# Fitting an antibody to an acidic site on a phage protein

A methionine, set between glycines in a loop crowded with aspartates, was the most distinctive residue of this site. It belonged to our target, the uncharacterized 14.8 kDa protein in the frd-Gp32 intergenic region of Enterobacteria phage LZ1.

Target sequence: MEIGKKYELNPHRIKSFIDISSSNANMVGIIQENGGWFEVKSILSLDGFDYVTEIICANGEIYNDDGMGDDYFELSEEEFYCFREYKEPTSEEDKVEDKVYDVTKIHCIVDENNVDEIIELLRKTFKA

The starting antibody Fv: VH: QVQLQESGPGLVKPSQTLSLTCSFSGFSFDYSKIEVGWIRQPSGKGLEWLAYIQYNGSTNYNPSLKSRLTISKDTSKNQVSLKITSVTAADTAVYFCARGPRNRFSYWGQGTLVTVSS VL: DIQMTQSTSSLSASVGDRVTITCRASQRIYARLAWYQQKPGKAVKLLIYYASRLRSGVPSRFSGSGSGTDYTLTISSLQQEDFATYFCQQYASTPLTFGQGTKLEIK

Computed backbone of the complex, before any changes:
């Protein structure tokens, strides 16, 4: 993820995002209730890992990692694969290059309960 | 304003079960989505993390105390409870409930003292 | 388990002083470190998370630094309200562990 770029949840990975941490359902709600996408405002890089620490939603609402109650928003690099770059539905003609998700690294735990799902995810993510 | 309030028995006899409750007020949120941890502090000593419960009911316990701990939530009462079985004098402490994302604690109660004594 | 060590149990300082409190982890914690302020009769307050990120509403005289195993909290110009006990906490792995605390007392 990059500052100034817009992202949305990948519809096929919403369950995977919530399964990483059950509190991620609150962040799903934040995105979906505020226009369905967000722009990254701040990234914190620590010891080789990136964290999204502030976003602006499609409707202009701001959320950050210091949020109150259920209003916090923070993504760890391990969660980035659940998102895809948001493409404006404008009259811009196709930018065919963007059919592939811009994912360069995936950190996940694979076990006997999710291995088939992860394989399918990798195929879709990397054009396999 | 987010507020957490611990309540407990104050005095508990050795071998009994200690029961603590964390109550929430000061903001509108879905209590089924609560993440809460319990931390204790013996007099003049450091903090010891005991347990947390995620919004989906998943629990995590300090392994050194796991056999004696039970954390649960009651969404109808906006409460999270902690039970510690078979208490001894070593369980005398101030007990805090605390909430925050990703295992850091943004909101704390003021603490409740529990003394284990005959 | 990751042990957190605050080697200084108490410090004496005057209003206006610069104070540094140190915290050492027994292994690498990837800057997943928080600093807390504790005052008698008040709720514990989160000051800093991710080692250096200041929580909203915390005065800018507070700062944090460090990486790997060695971390510091700095108060650049001590105020009357800053006399308290300060704890570090790692959240890199469970069990979550805290330093023993450093009590900052008025000189």
């Amino acid at each position: 993820m990059e500052i100034g770029k817009k992202y949305e949840l990948n519809p096929h990975r919403i369950k995977s995002f919530i399964d990483i941490s059950s509190s991620n359902a609150n962040m799903v709600g934040i995105i979906q209730e505020n226009g369905g996408w967000f722009e990254v405002k701040s990234i914190l890089s620590l010891d080789g890992f990136d964290y999204v620490t502030e976003i602006i939603c499609a409707n202009g609402e701001i959320y950050n990692d210091d949020g109150m109650g259920d209003d916090y928003f923070e993504l760890s690099e391990e969660e980035f694969y659940c998102f895809r770059e948001y493409k404006e539905p404008t009259s811009e003609e196709d930018k065919v290059e963007d059919k592939v998700y811009d994912v360069t690294k995936i950190h996940c735990i694979v076990d006997e309960n999710n291995v088939d799902e992860i394989i399918e995810l990798l195929r879709k993510t990397f054009k396999a | 304003q987010v507020q957490l309030q611990e309540s407990g028995p104050g005095l508990v006899k050795p071998s009994q079960t200690l029961s603590l409750t964390c109550s929430f007020s000061g903001f509108s949120f879905d209590y089924s989505k609560i993440e809460v941890g319990w931390i204790r502090q013996p007099s003049g000593k450091g903090l010891e993390w005991l347990a947390y419960i995620q919004y989906n009911g998943s629990t995590n316990y300090n392994p050194s105390l796991k056999s004696r701990l039970t954390i649960s939530k009651d969404t109808s009462k906006n409460q999270v409870s902690l039970k510690i079985t078979s208490v001894t004098a070593a369980d005398t402490a101030v007990y805090f409930c605390a909430r925050g994302p990703r295992n850091r604690f943004s909101y704390w109660g003021q603490g409740t003292l529990v003394t284990v004594s005959s | 388990d990751i042990q957190m060590t605050q080697s200084t149990s108490s410090l004496s300082a005057s209003v206006g002083d610069r104070v540094t409190i140190t915290c050492r982890a027994s292994q690498r914690i990837y800057a997943r470190l928080a600093w807390y302020q504790q005052k008698p009769g008040k709720a514990v307050k989160l000051l800093i998370y991710y080692a250096s990120r200041l929580r909203s509403g915390v005065p800018s005289r507070f700062s944090g630094s460090g990486s790997g195993t060695d971390y510091t909290l700095t108060i650049s110009s001590l105020q009357q309200e800053d006399f308290a006990t300060y704890f570090c906490q790692q959240y890199a792995s469970t069990p979550l562990t805290f330093g023993q605390g450093t009590k900052l007392e008025i000189k």

H: and L: mark heavy- and light-chain residues, numbered sequentially along each chain, and unprefixed residues are the target's. Every structure and outcome here was computed, and none came from a measurement.

## 1. H:N56D

The first variant carried H:N56D in CDR-H2, and predicted binding was reduced. The asparagine had rested against Ser22, in a target helix, and hydrogen-bonded to it. The aspartate variant could not be placed reliably, so a penalty for adding negative charge near an acidic target was only a guess, specific to this background.

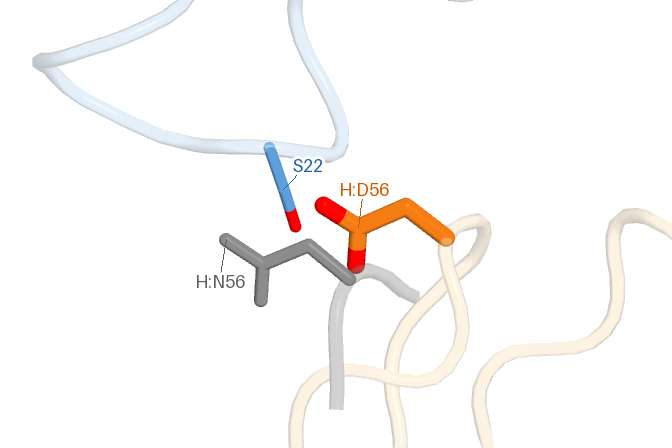
H:N56D beside Ser22, with the old side chain in gray, the new one in orange and target residues in blue. Here and below, any dashes link polar atoms that lie close in one sampled model; some don't hold up in repeat predictions, and the text doesn't count them.

## 2. H:R99Y

H:R99Y, in CDR-H3, was predicted to stabilize the complex, and this variant became the working design. The arginine's salt bridge to Asp70 gave way to a tyrosine lying against Met68. Elsewhere, H:Phe29 met Gly69 and L:Ser67 met Asp47, while H:Arg102 lost its hydrogen bond to Asn24. Covering the nonpolar methionine may have been worth more than the charge pair.

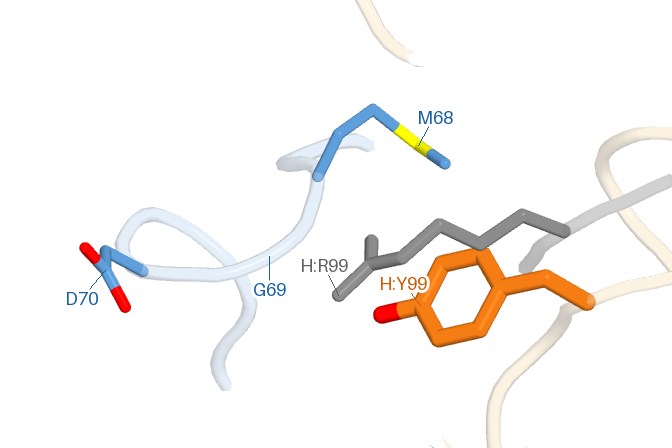
H:R99Y with target Met68, Gly69 and Asp70.

## 3. H:R104Y

With H:R104Y, the same exchange farther along CDR-H3, predicted affinity decreased sharply. H:Arg104 had formed a salt bridge with Glu74, and no dependable binding arrangement emerged without it. A neutral ring probably could not stand in for that positive charge.

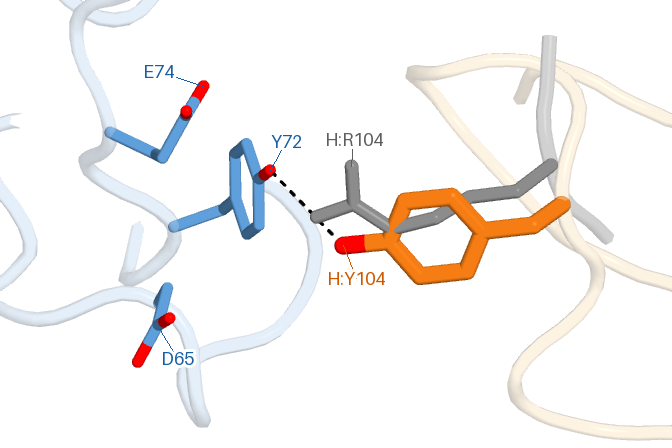
H:R104Y with target Asp65, Tyr72 and Glu74.

## 4. H:P101G and H:R104P

Pairing H:P101G with H:R104P in CDR-H3 greatly reduced predicted binding. H:Pro101 had leaned on Tyr72 while H:Arg104 paired with Glu74, and the variant's position on the target was uncertain. Glycine loosens a backbone and proline restricts it, so a changed loop shape may have compounded the lost charge.

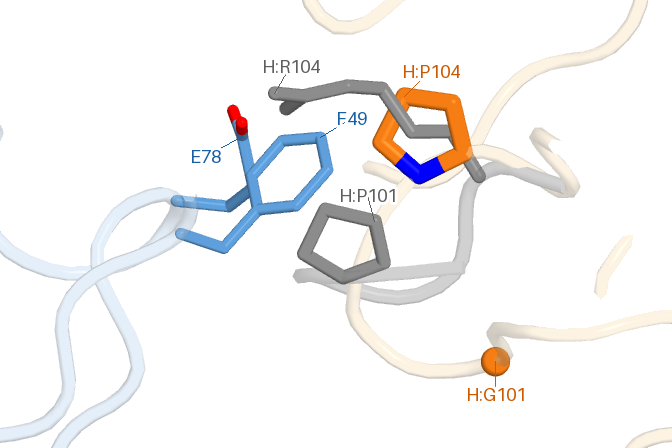
H:P101G and H:R104P with target Phe49 and Glu78, the old binder superimposed on the new pose.

## 5. H:E35V and H:Q54L

The variant with H:E35V in CDR-H1 and H:Q54L in CDR-H2 underperformed the working design in silico by a wide margin. Both original residues had only grazed the target around Ser22, and the new complex was poorly defined. Such faint contacts did not explain so large a loss.

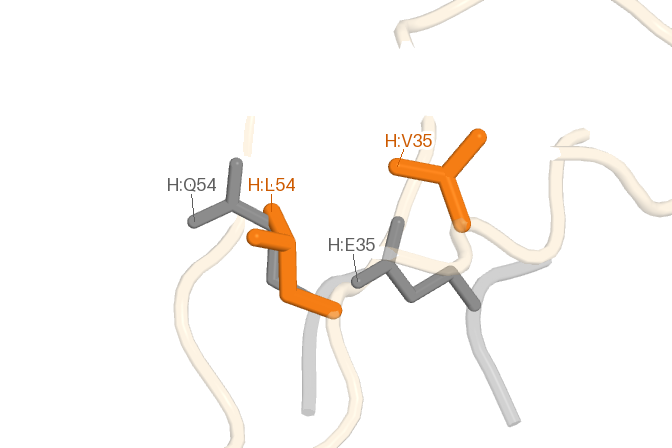
H:E35V and H:Q54L, with the old binder overlaid on the new pose.

## 6. L:R53Y

In CDR-L2, L:R53Y was predicted to destabilize the complex severely. The arginine had lain along Leu44, Thr53 and Asp65, forming a salt bridge with the last. The variant gave no trustworthy structure, but tyrosine plausibly fell short because it offered a packing surface without the charge.

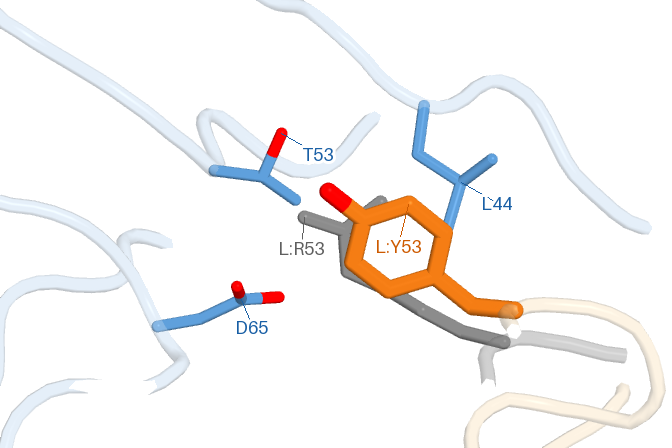
L:R53Y with target Leu44, Thr53 and Asp65.

## 7. L:R32P

Predicted affinity was much lower with L:R32P in CDR-L1. The arginine had supplied a hydrogen bond to Tyr51 and a salt bridge to Glu78. Proline's side chain could offer neither and may also have distorted the loop, although its placement remained unresolved.

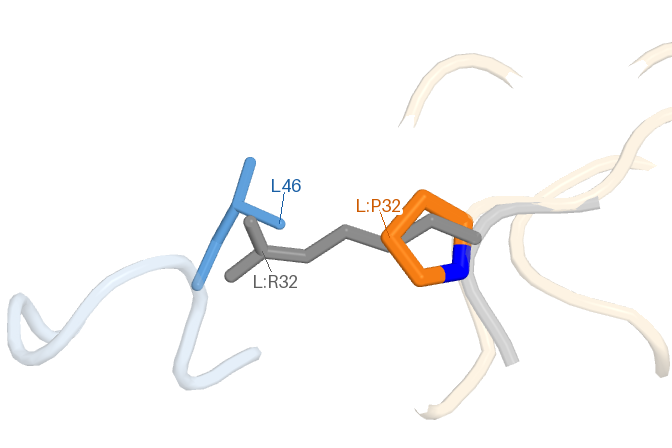
L:R32P with target Leu46, the old binder aligned to the new pose.

## 8. H:Y55Q

H:Y55Q, in CDR-H2, improved predicted binding and joined H:R99Y in the working design. Where tyrosine had rested on Ser22, glutamine fitted against Ser22 and Ser23 and hydrogen-bonded to Asn26. Next door, H:Gln54 gained a hydrogen bond to the Ser22 backbone. A flexible amide seemed to suit this polar helix better than a bulky ring.

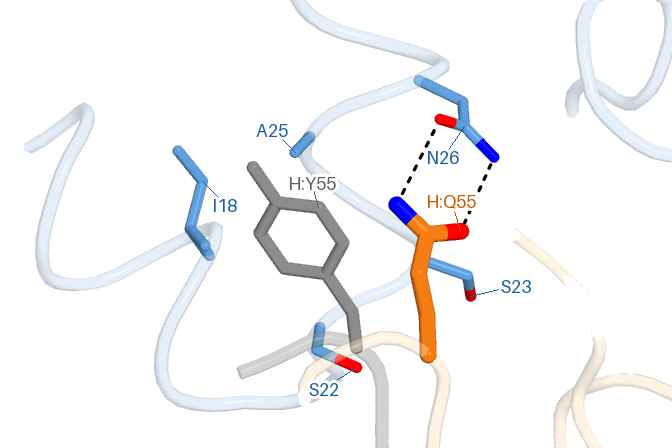
H:Y55Q with target Ile18, Ser22, Ser23, Ala25 and Asn26.

## 9. L:Y49H

The framework mutation L:Y49H lowered predicted affinity. Histidine kept the hydrogen bond to Asp65 but lost tyrosine's packing against it. L:Arg55 and L:Ser56 engaged Asp66, and H:Arg102 traded its Glu74 salt bridge for a hydrogen bond to Ser76. Meanwhile, H:Lys33 stopped resting on Asp70, and H:Gln54 released the Ser22 backbone. The gains apparently did not cover the losses.

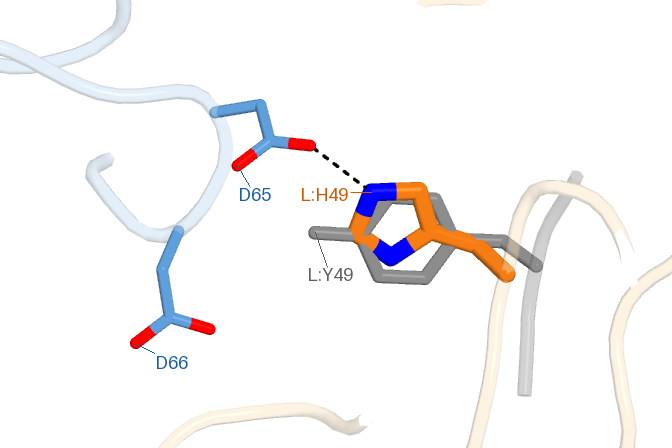
L:Y49H with target Asp65 and Asp66.

## 10. H:F29Q

With H:F29Q in CDR-H1, predicted binding was essentially unchanged. Phenylalanine had covered Met68 and Gly69. Glutamine instead lay against Gly69 and Asp70, hydrogen-bonding to Asp71 and to the backbones of Met68 and Asp70, while contacts also shifted at Asn26 and Asp47. Polar groups must shed water to pair up, which may be why the new bonds brought no net gain. The working design kept phenylalanine.

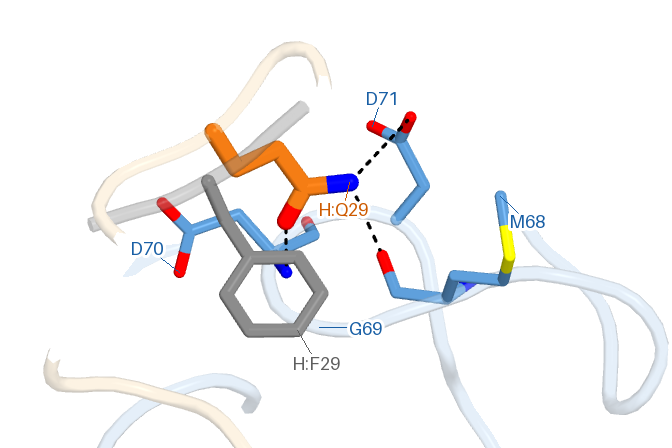
H:F29Q with target Met68, Gly69, Asp70 and Asp71.

## 11. H:Q54H and L:R55F

Together, H:Q54H in CDR-H2 and L:R55F in CDR-L2 were predicted to destabilize the complex strongly. H:Gln54 had hydrogen-bonded to Ser22, including its backbone, whereas L:Arg55 had only brushed Asp66. With no reliable picture of the variant, altered bonding at the helix and lost charge near the acidic loop both remained possible causes.

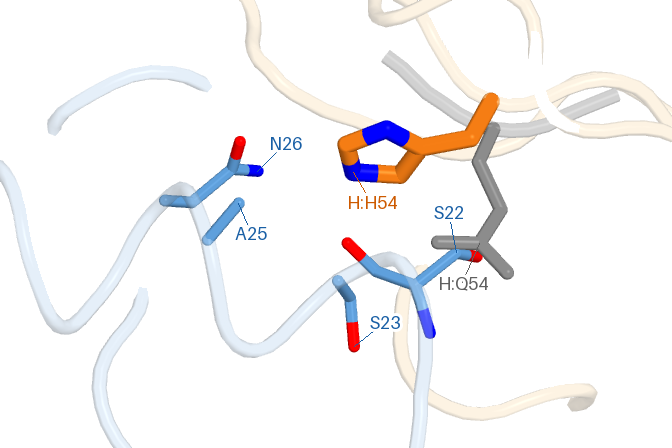
H:Q54H with target Ser22, Ser23, Ala25 and Asn26, the old binder superimposed on the new pose.

## 12. H:N56Q and H:R102N

Combining H:N56Q in CDR-H2 with H:R102N in CDR-H3 decreased predicted affinity steeply. H:Asn56 had held Ser22, while H:Arg102 had formed salt bridges with Glu74 and Glu79 and hydrogen bonds with Tyr72 and the Glu74 backbone. The new contacts could not be established. Asparagine lacks arginine's reach and charge, a likely cost, but neither mutation was tried alone.

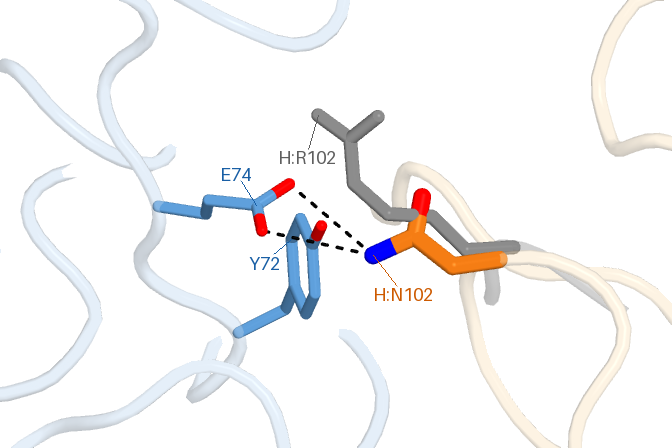
H:R102N with target Tyr72 and Glu74, the old binder overlaid on the new pose.

## 13. L:R28K and L:A31W

The CDR-L1 variant carrying L:R28K and L:A31W greatly underperformed in silico. Lysine did not sustain the arginine's salt bridge to Asp47, while tryptophan extended alanine's contact with Leu46 to Asp47 and Phe49. Among other shifts, L:Tyr30 left Phe49 and H:Arg102 lost its Glu74 salt bridge. The large ring may have displaced useful neighbors, or lysine may have lacked the necessary geometry.

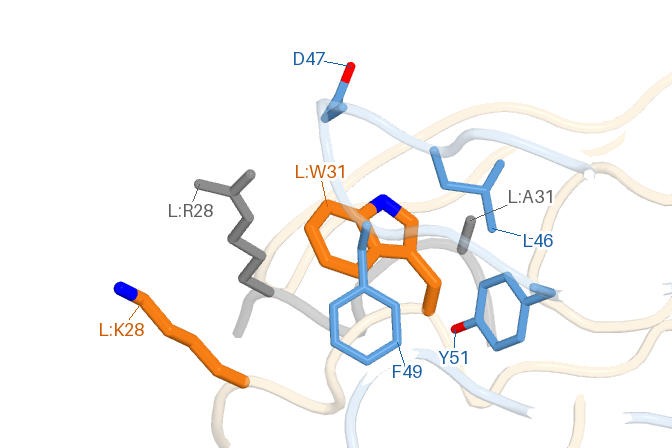
L:R28K and L:A31W with target Leu46, Asp47, Phe49 and Tyr51.

## 14. H:R104Q and L:R28D

H:R104Q in CDR-H3 and L:R28D in CDR-L1 left predicted affinity far lower. The arginines had paired with Glu74 and Asp47, respectively, and the variant found no convincing fit. Neutralizing one charge and reversing the other probably weakened attraction to the acidic surface, though their shares were unknown.

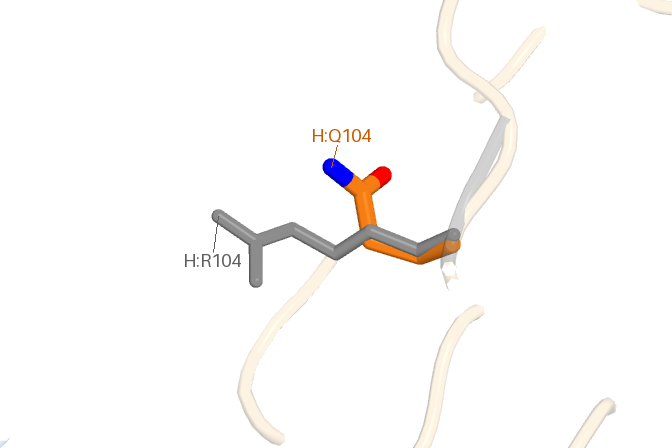
H:R104Q, with the old binder aligned to the new pose.

## 15. H:Q54Y and H:N56D

With H:Q54Y and H:N56D in CDR-H2, predicted affinity increased, and both entered the working design. Tyrosine gave up glutamine's hydrogen bonds and only skimmed Ser22. Aspartate preserved asparagine's packing and backbone hydrogen bond to that serine. Farther away, L:Tyr50 gained contact with Leu46, while packing was lost between L:Arg53 and Asp65 and between L:Ser67 and Asp47.

These contacts offered no clear reason for the gain. Recall that H:N56D alone had reduced predicted binding in the starting design. Either its effect depended on its surroundings, or the tyrosine outweighed it.

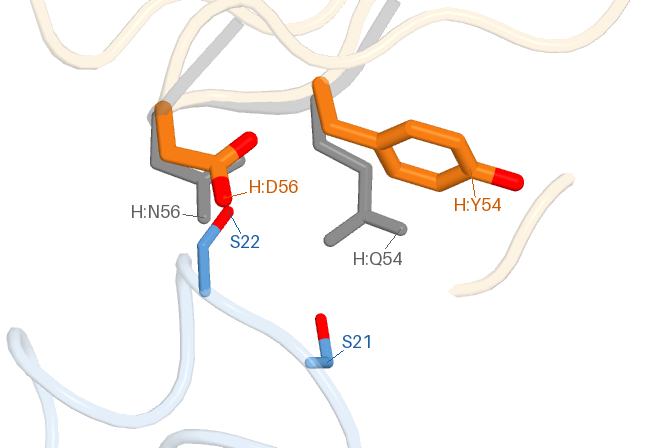
H:Q54Y and H:N56D with target Ser21 and Ser22.

## The final design and what the target asked for

That last variant was the best overall. It carried H:Q54Y, H:Y55Q, H:N56D and H:R99Y, and it far outperformed the starting antibody in silico.

Final sequence: VH: QVQLQESGPGLVKPSQTLSLTCSFSGFSFDYSKIEVGWIRQPSGKGLEWLAYIYQDGSTNYNPSLKSRLTISKDTSKNQVSLKITSVTAADTAVYFCAYGPRNRFSYWGQGTLVTVSS VL: DIQMTQSTSSLSASVGDRVTITCRASQRIYARLAWYQQKPGKAVKLLIYYASRLRSGVPSRFSGSGSGTDYTLTISSLQQEDFATYFCQQYASTPLTFGQGTKLEIK

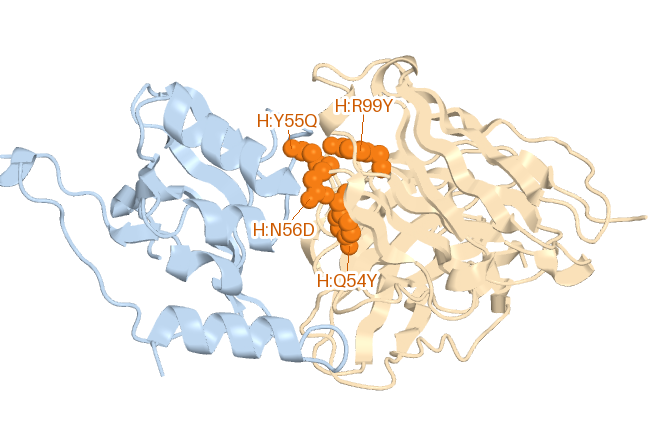
The final complex, with the target in pale blue, the binder in pale orange and side chains that differ from the start as orange spheres.

So what did this target want? The predictions favored arginines facing its acidic residues: H:Arg102 and H:Arg104 at Glu74, H:Arg102 also at Glu79, L:Arg53 at Asp65, L:Arg32 at Glu78 and L:Arg28 at Asp47. Single mutations supported this for H:Arg104, L:Arg53 and L:Arg32, while the others were changed only in pairs.

Around Met68, the predictions favored nonpolar cover, provided by H:Tyr99 alongside H:Val2, H:Phe27, H:Phe29 and H:Tyr107, though glutamine served about as well in place of H:Phe29. They also preferred L:Tyr49 to histidine against Asp65. At the helix bearing Ser22 and Asn26, they favored the amide of H:Gln55, with H:Tyr54 and H:Asp56 taken together.

The changes to avoid, by these predictions, were replacing those arginines and, less certainly, moving prolines within CDR-H3 or putting a bulky ring in place of L:Ala31 beside Leu46.